Mutating a minibinder against RegX3

A phenylalanine, set on a helix among arginines, is the most distinctive residue of this site on the bacterial sensory transduction protein RegX3. Nearby lies another target helix rich in alanine and leucine. A 71-residue minibinder lays its second and third helices across both. All structures and outcomes described here are computed predictions, and none comes from an experiment.

Target sequence: MRVLLVAHDESIAEPLVGGLADYGIVAEHVTTGAAALAARPADLVLLDAGLPDLDGLDVRRRTGDTPLIMLTAPGDDAHRILGTALGADDYLPKPVSVRDVVDRMRAVGGRPGRSTATPVRACGPLTIDLGTREVRVHKIPVSLSPKEYDLLALLAEAPGAVVDRRRILQTVWGPEFAGPGRTLDFHVASLRRKLGDPAWIENRRGVGFRLTAPA

Starting binder: SRYEELKREVERLIEEALRRARRRGDELVYDAMEKIQYVVEDAGYYLSEEDAEELLETIIRALRYLLRRIR

Predicted structure:
Amino acid sequence: MRVLLVAHDESIAEPLVGGLADYGIVAEHVTTGAAALAARPADLVLLDAGLPDLDGLDVRRRTGDTPLIMLTAPGDDAHRILGTALGADDYLPKPVSVRDVVDRMRAVGGRPGRSTATPVRACGPLTIDLGTREVRVHKIPVSLSPKEYDLLALLAEAPGAVVDRRRILQTVWGPEFAGPGRTLDFHVASLRRKLGDPAWIENRRGVGFRLTAPA
Amino acid sequence: SRYEELKREVERLIEEALRRARRRGDELVYDAMEKIQYVVEDAGYYLSEEDAEELLETIIRALRYLLRRIR
């Protein structure tokens, strides 16, 4: 399994690369978005939000649908908003923990489940296989990022019931979420598009979101 | 009002970015603009005017960074 670390500050990379190797994870460090264009394909991208320019656009063009996690510190929310709009899936605080990266790699590369009874959640023509993490609409597969899947699966626990914003953020991104507060809204927008109809996810203003089958 | 002025500026910058993205077939930028439009629309429903203005100011900075990049 491979990680691409895009960070201007090389001092972030050395301990992370060494620590990840102990878990069988190969990390490549590049210092610019341009260098990321030449990098080998990766299973996860870590992008430092503190890059001095908009290299994030170049990184995203190269990495395509690869899950992208922004490394955050207190700073300019404009870069974080742009990164989220360009497809950042999650956020990790600096200094970056090897354990946190390993946990994200396990979510990307593997089935953590070992349950022999695998429930399927359904809402009309939408089905979610919790064991395989496969999502289908009208039996056609839909490709979701890890956090998009987790968001959809949470809403599908009780279709039609509103899940409040705080619960969604805590469940999907964790209680120590380091990203911009609008990350949920960007993921809802992405889900609506990927499910093929904005009516799938209803906004209950000031409260949260619910999953409903379009009429 | 200031909120309405900021929202008009956001919409103008989004339209310019969409125009450039359509010209180049740049799906990544196009998708990003759709997400920002959704967020701007939803923010008007449930943020205080002060919080919505702060969000719009931040989005304006983000869009200006992007436009410098995508010519």

Every mutation is in the binder. Each design is made from the current lead, initially the starting binder, and its mutations carry forward only if it takes over that role.

Q: What happens with Leu28→Val and Ala62→Leu? Leu28, in helix 2, rests against target Leu57, Arg60, Arg61 and Leu86, while Ala62, in helix 3, meets target Ala78.

A: Predicted affinity is much lower, and the binder has no reliable placement. Leucine may crowd a spot suited to alanine, though the shorter side chain at 28 could also contribute.

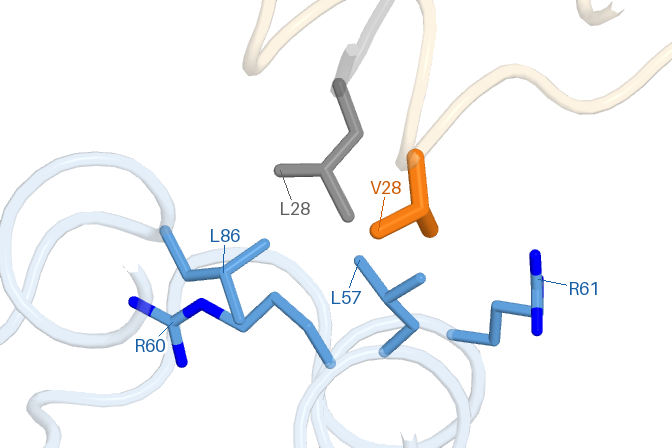
Leu28→Val beside target Leu57, Arg60, Arg61 and Leu86, with the old side chain gray, the new one orange and target residues blue. Dashes in these pictures mark polar contacts in a single prediction; the text counts only contacts that most of the models share.

Q: How do Ala32→Ile and Leu55→Trp fare? Ala32, in helix 2, touches target Ala85, and Leu55, in helix 3, grazes target Ile81 and Arg182.

A: The design comes out behind in the prediction. Ile32 adds target Leu86, and Trp55 lies against target Arg182 and Phe186. These added contacts do not explain the setback, although the bulk may disturb how the helices sit.

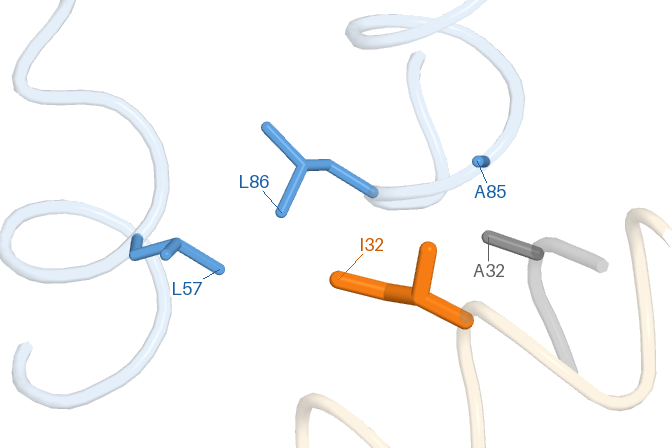
Ala32→Ile with target Leu57, Ala85 and Leu86.

Q: What about Leu28→Ile and Tyr45→Asp, both in helix 2? Leu28 touches the target patch around Arg60, and Tyr45 leans on target Arg205.

A: Predicted affinity is about the same, so the current lead stays. Asp45 forms a salt bridge with Arg205, while Ile28 keeps target Arg60 and Arg61 but loses both leucines. A gain and a loss may cancel.

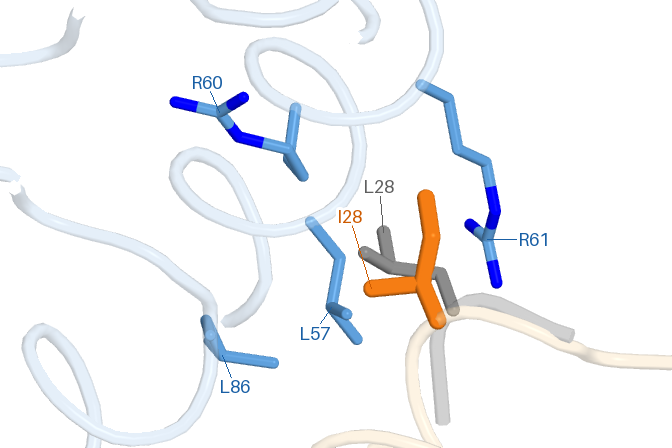
Leu28→Ile with target Leu57, Arg60, Arg61 and Leu86.

Q: What follows from Ile36→Val, Tyr65→Val and Leu66→Val? Ile36, in helix 2, contacts target Ala85 and Phe186. In helix 3, Tyr65 meets target His79 and Leu66 meets target Leu82.

A: The modelled interface deteriorates sharply, leaving no dependable arrangement. Valine is smaller than all three original residues, so together the replacements probably cover too little nonpolar surface.

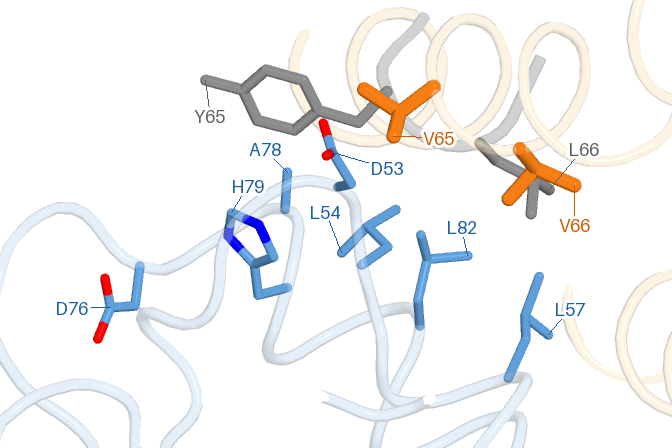
Tyr65→Val and Leu66→Val near target Leu57, Ala78, His79 and Leu82.

Q: What do Lys35→Arg and Arg69→Met do? Lys35, in helix 2, touches target Ala85, Phe186, Ala189 and Ser190, near the like charge of Arg193. Arg69, in helix 3, pairs with target Asp58.

A: The combination is computed to be roughly neutral and is not kept. Arg35 hydrogen bonds to the backbone of target Ala85, while Met69 trades the salt bridge for contact with target Asp53 and Leu54. Binder Tyr46 loses its hydrogen bond to target Arg182, so the changes may offset one another.

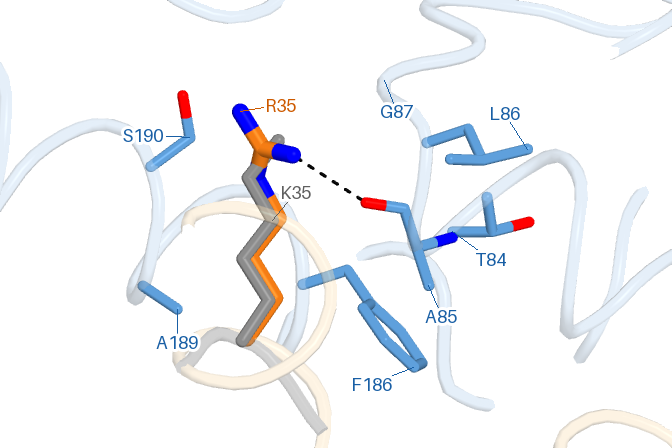
Lys35→Arg among target Thr84, Ala85, Phe186 and Ala189.

Q: And if Lys35→Arg comes with Thr58→Ile? Lys35 again starts against target Ala85 and Phe186, and Thr58, in helix 3, touches target Asp77, Ala78 and Ile81.

A: This pair is predicted to improve binding and becomes the current lead. Arg35 again bonds to the Ala85 backbone. Ile58 keeps threonine's partners and adds target Arg182. Its larger nonpolar side chain plausibly suits Ala78 and Ile81, though neither mutation is tested alone.

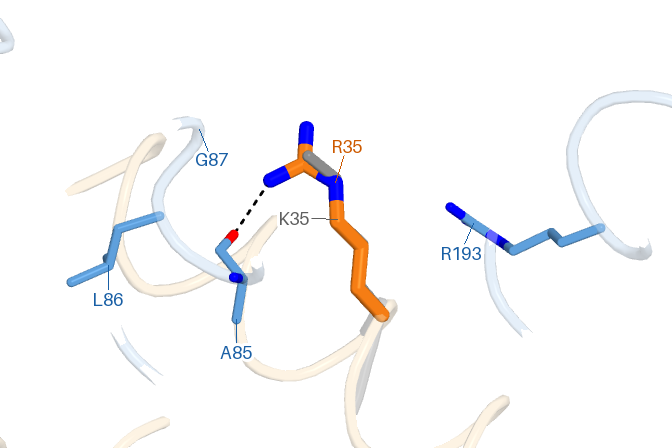
Lys35→Arg with target Ala85, Leu86, Gly87 and Arg193.

Q: How do Arg69→Met and Ile70→Leu affect the end of helix 3? Arg69 now touches target Pro52 and Asp53, hydrogen bonding to the Pro52 backbone, and Ile70 only brushes target Leu57.

A: Predicted affinity is higher, and both mutations join the current lead. Met69 and Leu70 both settle against Leu57. Met69 also makes a backbone-to-backbone hydrogen bond with target Leu54, and binder Arg35 gains a bond to the backbone of target Thr84. Better nonpolar cover of Leu57 is a likely contributor.

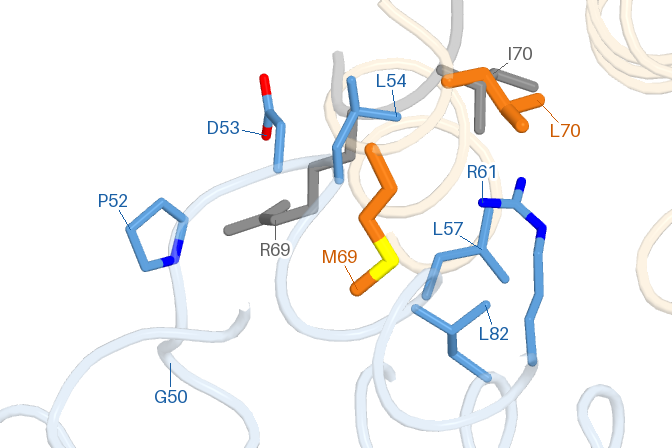
Arg69→Met and Ile70→Leu near target Pro52, Asp53, Leu54 and Leu57.

Q: What comes of Arg24→Glu, Tyr46→Val and Ile58→Arg? Arg24, in helix 1, skims target Leu54. Tyr46, ending helix 2, now lies on target Arg192 and Pro198, with a backbone hydrogen bond to Arg205. Ile58 covers the patch around target Ile81.

A: The set is computed to be strongly unfavorable, and the binder shifts. Glu24 has no lasting contact, and Val46 touches only Arg205. Arg58 gains a salt bridge with target Asp77 but leaves Ala78 and Arg182. The new charge pair apparently cannot make up for the lost packing.

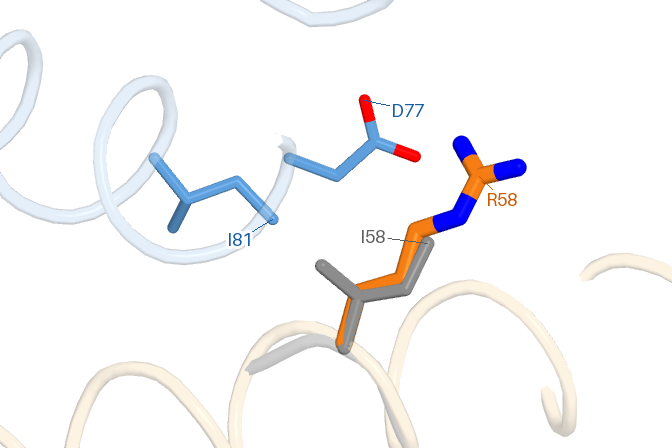
Ile58→Arg with target Asp77 and Ile81.

Q: How does Tyr46→Ile fare alongside Arg68→Lys? Tyr46 rests on target Arg192 and Pro198, whereas Arg68, in helix 3, hardly reaches target Asp53 and Leu54.

A: The mutations are predicted to impair binding. Ile46 makes only glancing contacts, and Lys68 holds none steadily. A short branched side chain probably cannot replace the reach and flat face of the tyrosine ring.

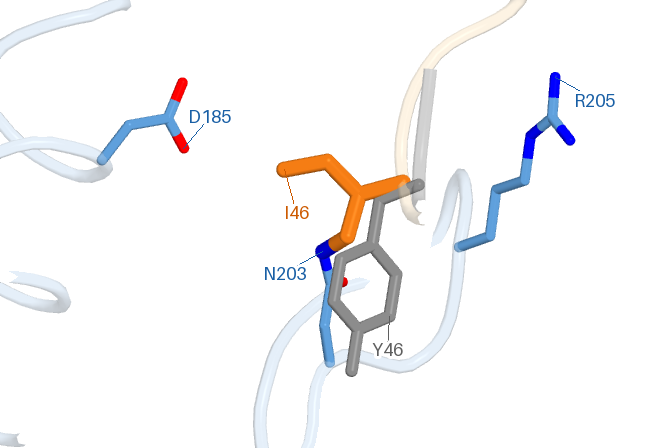
Tyr46→Ile near target Asp185, Asn203 and Arg205.

Q: What is the effect of Ala32→Ser and Asp51→Ser? Ala32 now sits against target Ala85 and Leu86. Asp51, early in helix 3, engages target Arg182 through a salt bridge and a backbone hydrogen bond.

A: The design comes out far behind in the prediction. Ser32 hydrogen bonds to the Ala85 backbone but loses Leu86. Ser51 scarcely meets Arg182, and binder Glu54 loses its salt bridge to that arginine too. Lost charge pairing, a hydroxyl in a nonpolar spot, or both could be responsible.

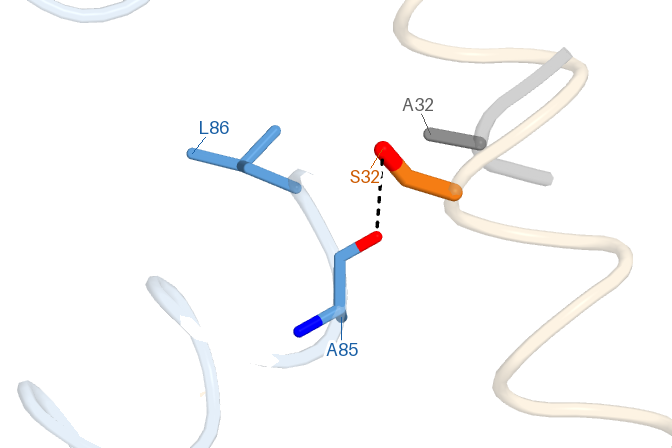
Ala32→Ser with target Ala85 and Leu86.

Q: What happens with Ser48→Ala and Leu66→Lys? Ser48, in a loop, lightly touches target Arg205, and Leu66 lies against target Leu82.

A: Predicted affinity is far lower, with no trustworthy model of the complex. Placing a charge against Leu82 seems the likelier cause, although the loop mutation cannot be excluded.

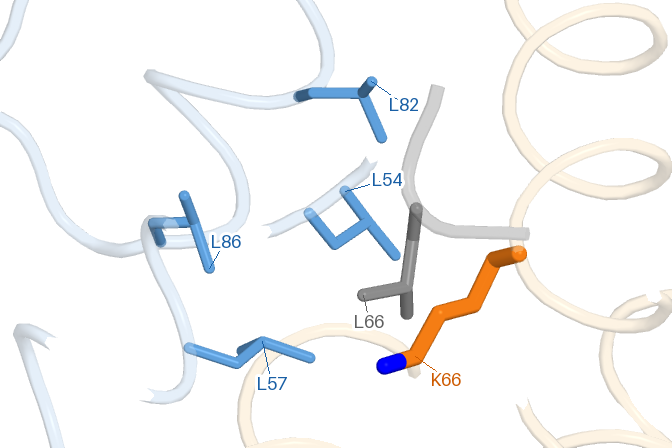
Leu66→Lys among target Leu54, Leu57, Leu82 and Leu86.

Q: What about Ile36→Met, Arg61→Lys and Tyr65→Ile? Ile36 contacts target Ala85 and Phe186. In helix 3, Arg61 grazes target Ala78, and Tyr65 touches target Ala78 and His79.

A: The modelled interface improves, and all three mutations enter the current lead. Met36 and Lys61 keep the same partners, while Ile65 retains His79 and exchanges Ala78 for target Leu82. Binder Glu34 gains a salt bridge with target Arg193. That bridge and the packing around Leu82 may both help, but no single mutation can be credited.

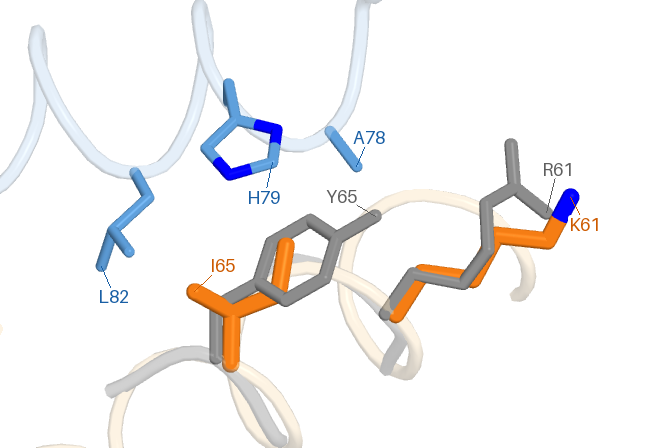
Tyr65→Ile and Arg61→Lys with target Ala78, His79 and Leu82.

Q: How do Val39→Ile and Ala62→Met fare? Val39, in helix 2, meets target Phe186 and Ala189, and Ala62 now touches target Ala78 and Leu82.

A: They are predicted to impair binding severely. Ile39 keeps the same neighbors and Met62 adds target Ile81, but binder Ala32 loses target Ala85 and Leu86, and the Glu34 salt bridge disappears. The extra bulk may prop the binder away from the surface.

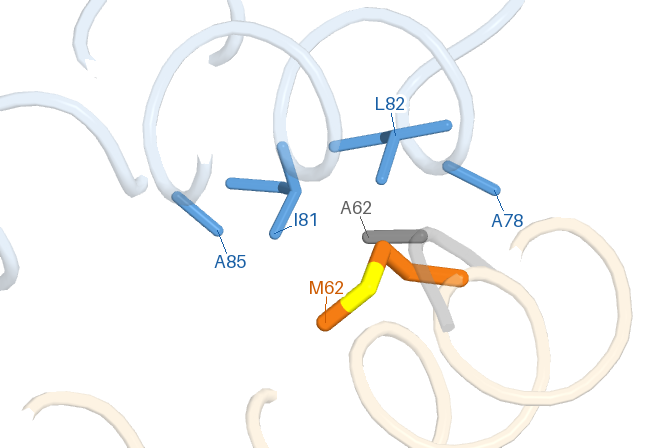
Ala62→Met with target Ala78, Ile81, Leu82 and Ala85.

Q: What do Ala32→Trp and Asp51→Tyr do? Ala32 faces target Ala85 and Leu86, and Asp51 pairs with target Arg182.

A: The design is computed to be highly unfavorable, and its position on the target is uncertain. Tryptophan probably cannot fit where alanine sits, and tyrosine offers Arg182 no negative charge.

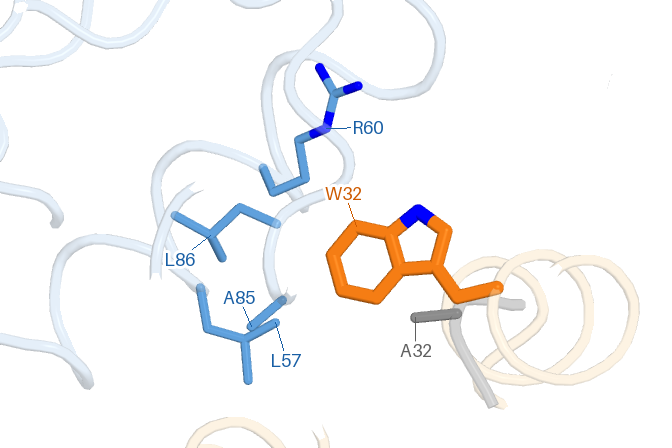
Ala32→Trp near target Leu57, Arg60, Ala85 and Leu86.

Q: What follows from Glu34→Arg and Ala62→Asp? Glu34, in helix 2, forms a salt bridge with target Arg193, and Ala62 rests on target Ala78 and Leu82.

A: The modelled interface deteriorates greatly, and no convincing placement emerges. Arg34 would face a like charge, while Asp62 would bury a charge among nonpolar groups. Either could account for the result.

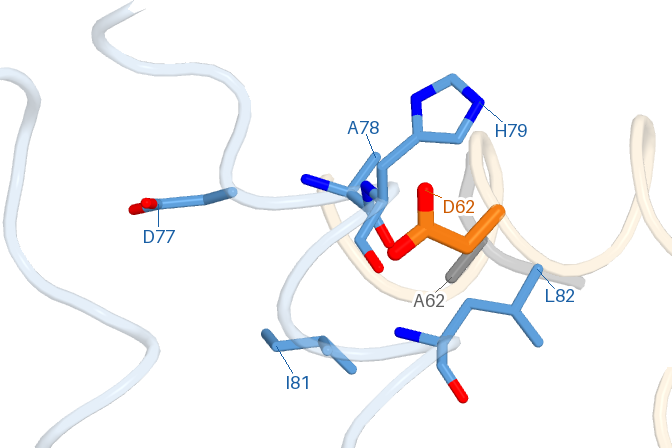
Ala62→Asp near target Asp77, Ala78, Ile81 and Leu82.

Q: What is the effect of Val29→Ala, Asp42→Ser and Tyr46→Arg, all in helix 2? Val29 just reaches target Leu57. Asp42 touches target Ala189 and pairs with Arg192, and Tyr46 lies on target Arg192 and Pro198.

A: Predicted affinity is much lower. Ala29 remains marginal, Ser42 has no stable partner, and Arg46 brings positive charge next to Arg192 while making a backbone hydrogen bond to target Asn203. Removing an acid and adding a base beside the same arginine probably turns attraction into repulsion.

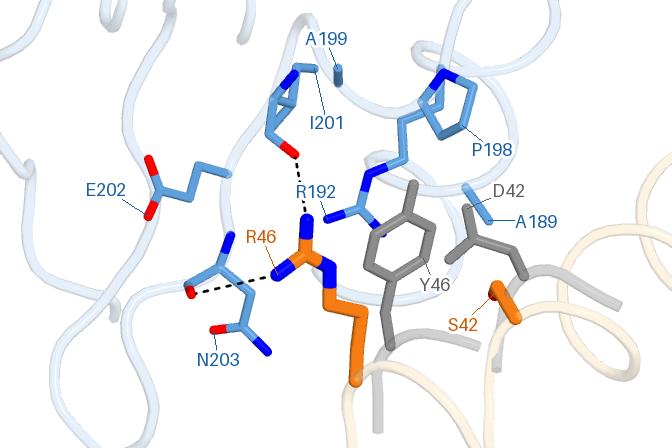
Tyr46→Arg and Asp42→Ser with target Ala189, Arg192, Pro198 and Asn203.

The best design overall carries Lys35→Arg, Ile36→Met, Thr58→Ile, Arg61→Lys, Tyr65→Ile, Arg69→Met and Ile70→Leu. It comes out far ahead of the starting binder in the prediction, and its interface is modelled with confidence.

Final binder: SRYEELKREVERLIEEALRRARRRGDELVYDAMERMQYVVEDAGYYLSEEDAEELLEIIIKALRILLRMLR

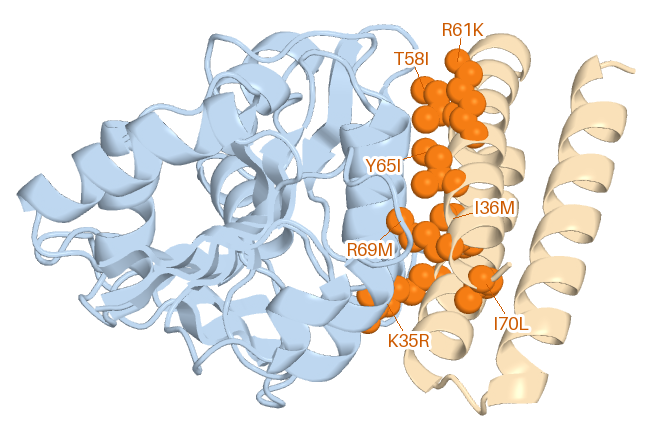
The whole final complex, with the target pale blue, the binder pale orange and side chains that differ from the start as orange spheres.

The predictions favor a closely fitted nonpolar center, although mutations always come in groups here, so each position's preference is an inference. Binder Met36 and Val39 cover target Phe186, Leu28 meets target Arg60 and Leu86, and Ile58 covers target Ala78 and Ile81. Binder Ile65, Leu66, Met69 and Leu70 spread over target Leu82 and Leu57. Alanine is favored at binder positions 32 and 62, facing target Ala85 and Ala78, since every design that replaces either is predicted to bind less well.

Around that center, the predictions favor acids facing the target's arginines: binder Glu34 with Arg193, Asp42 with Arg192, and Asp51 and Glu54 with Arg182. They also favor designs with Arg35 bonded to the target backbone and Tyr46 lying on target Arg192 and Pro198. They argue against bulk or polarity at 32 and 62, charge at 58 or 66, shortening several nonpolar side chains at once, and replacing the partners of the target's arginines with positive residues.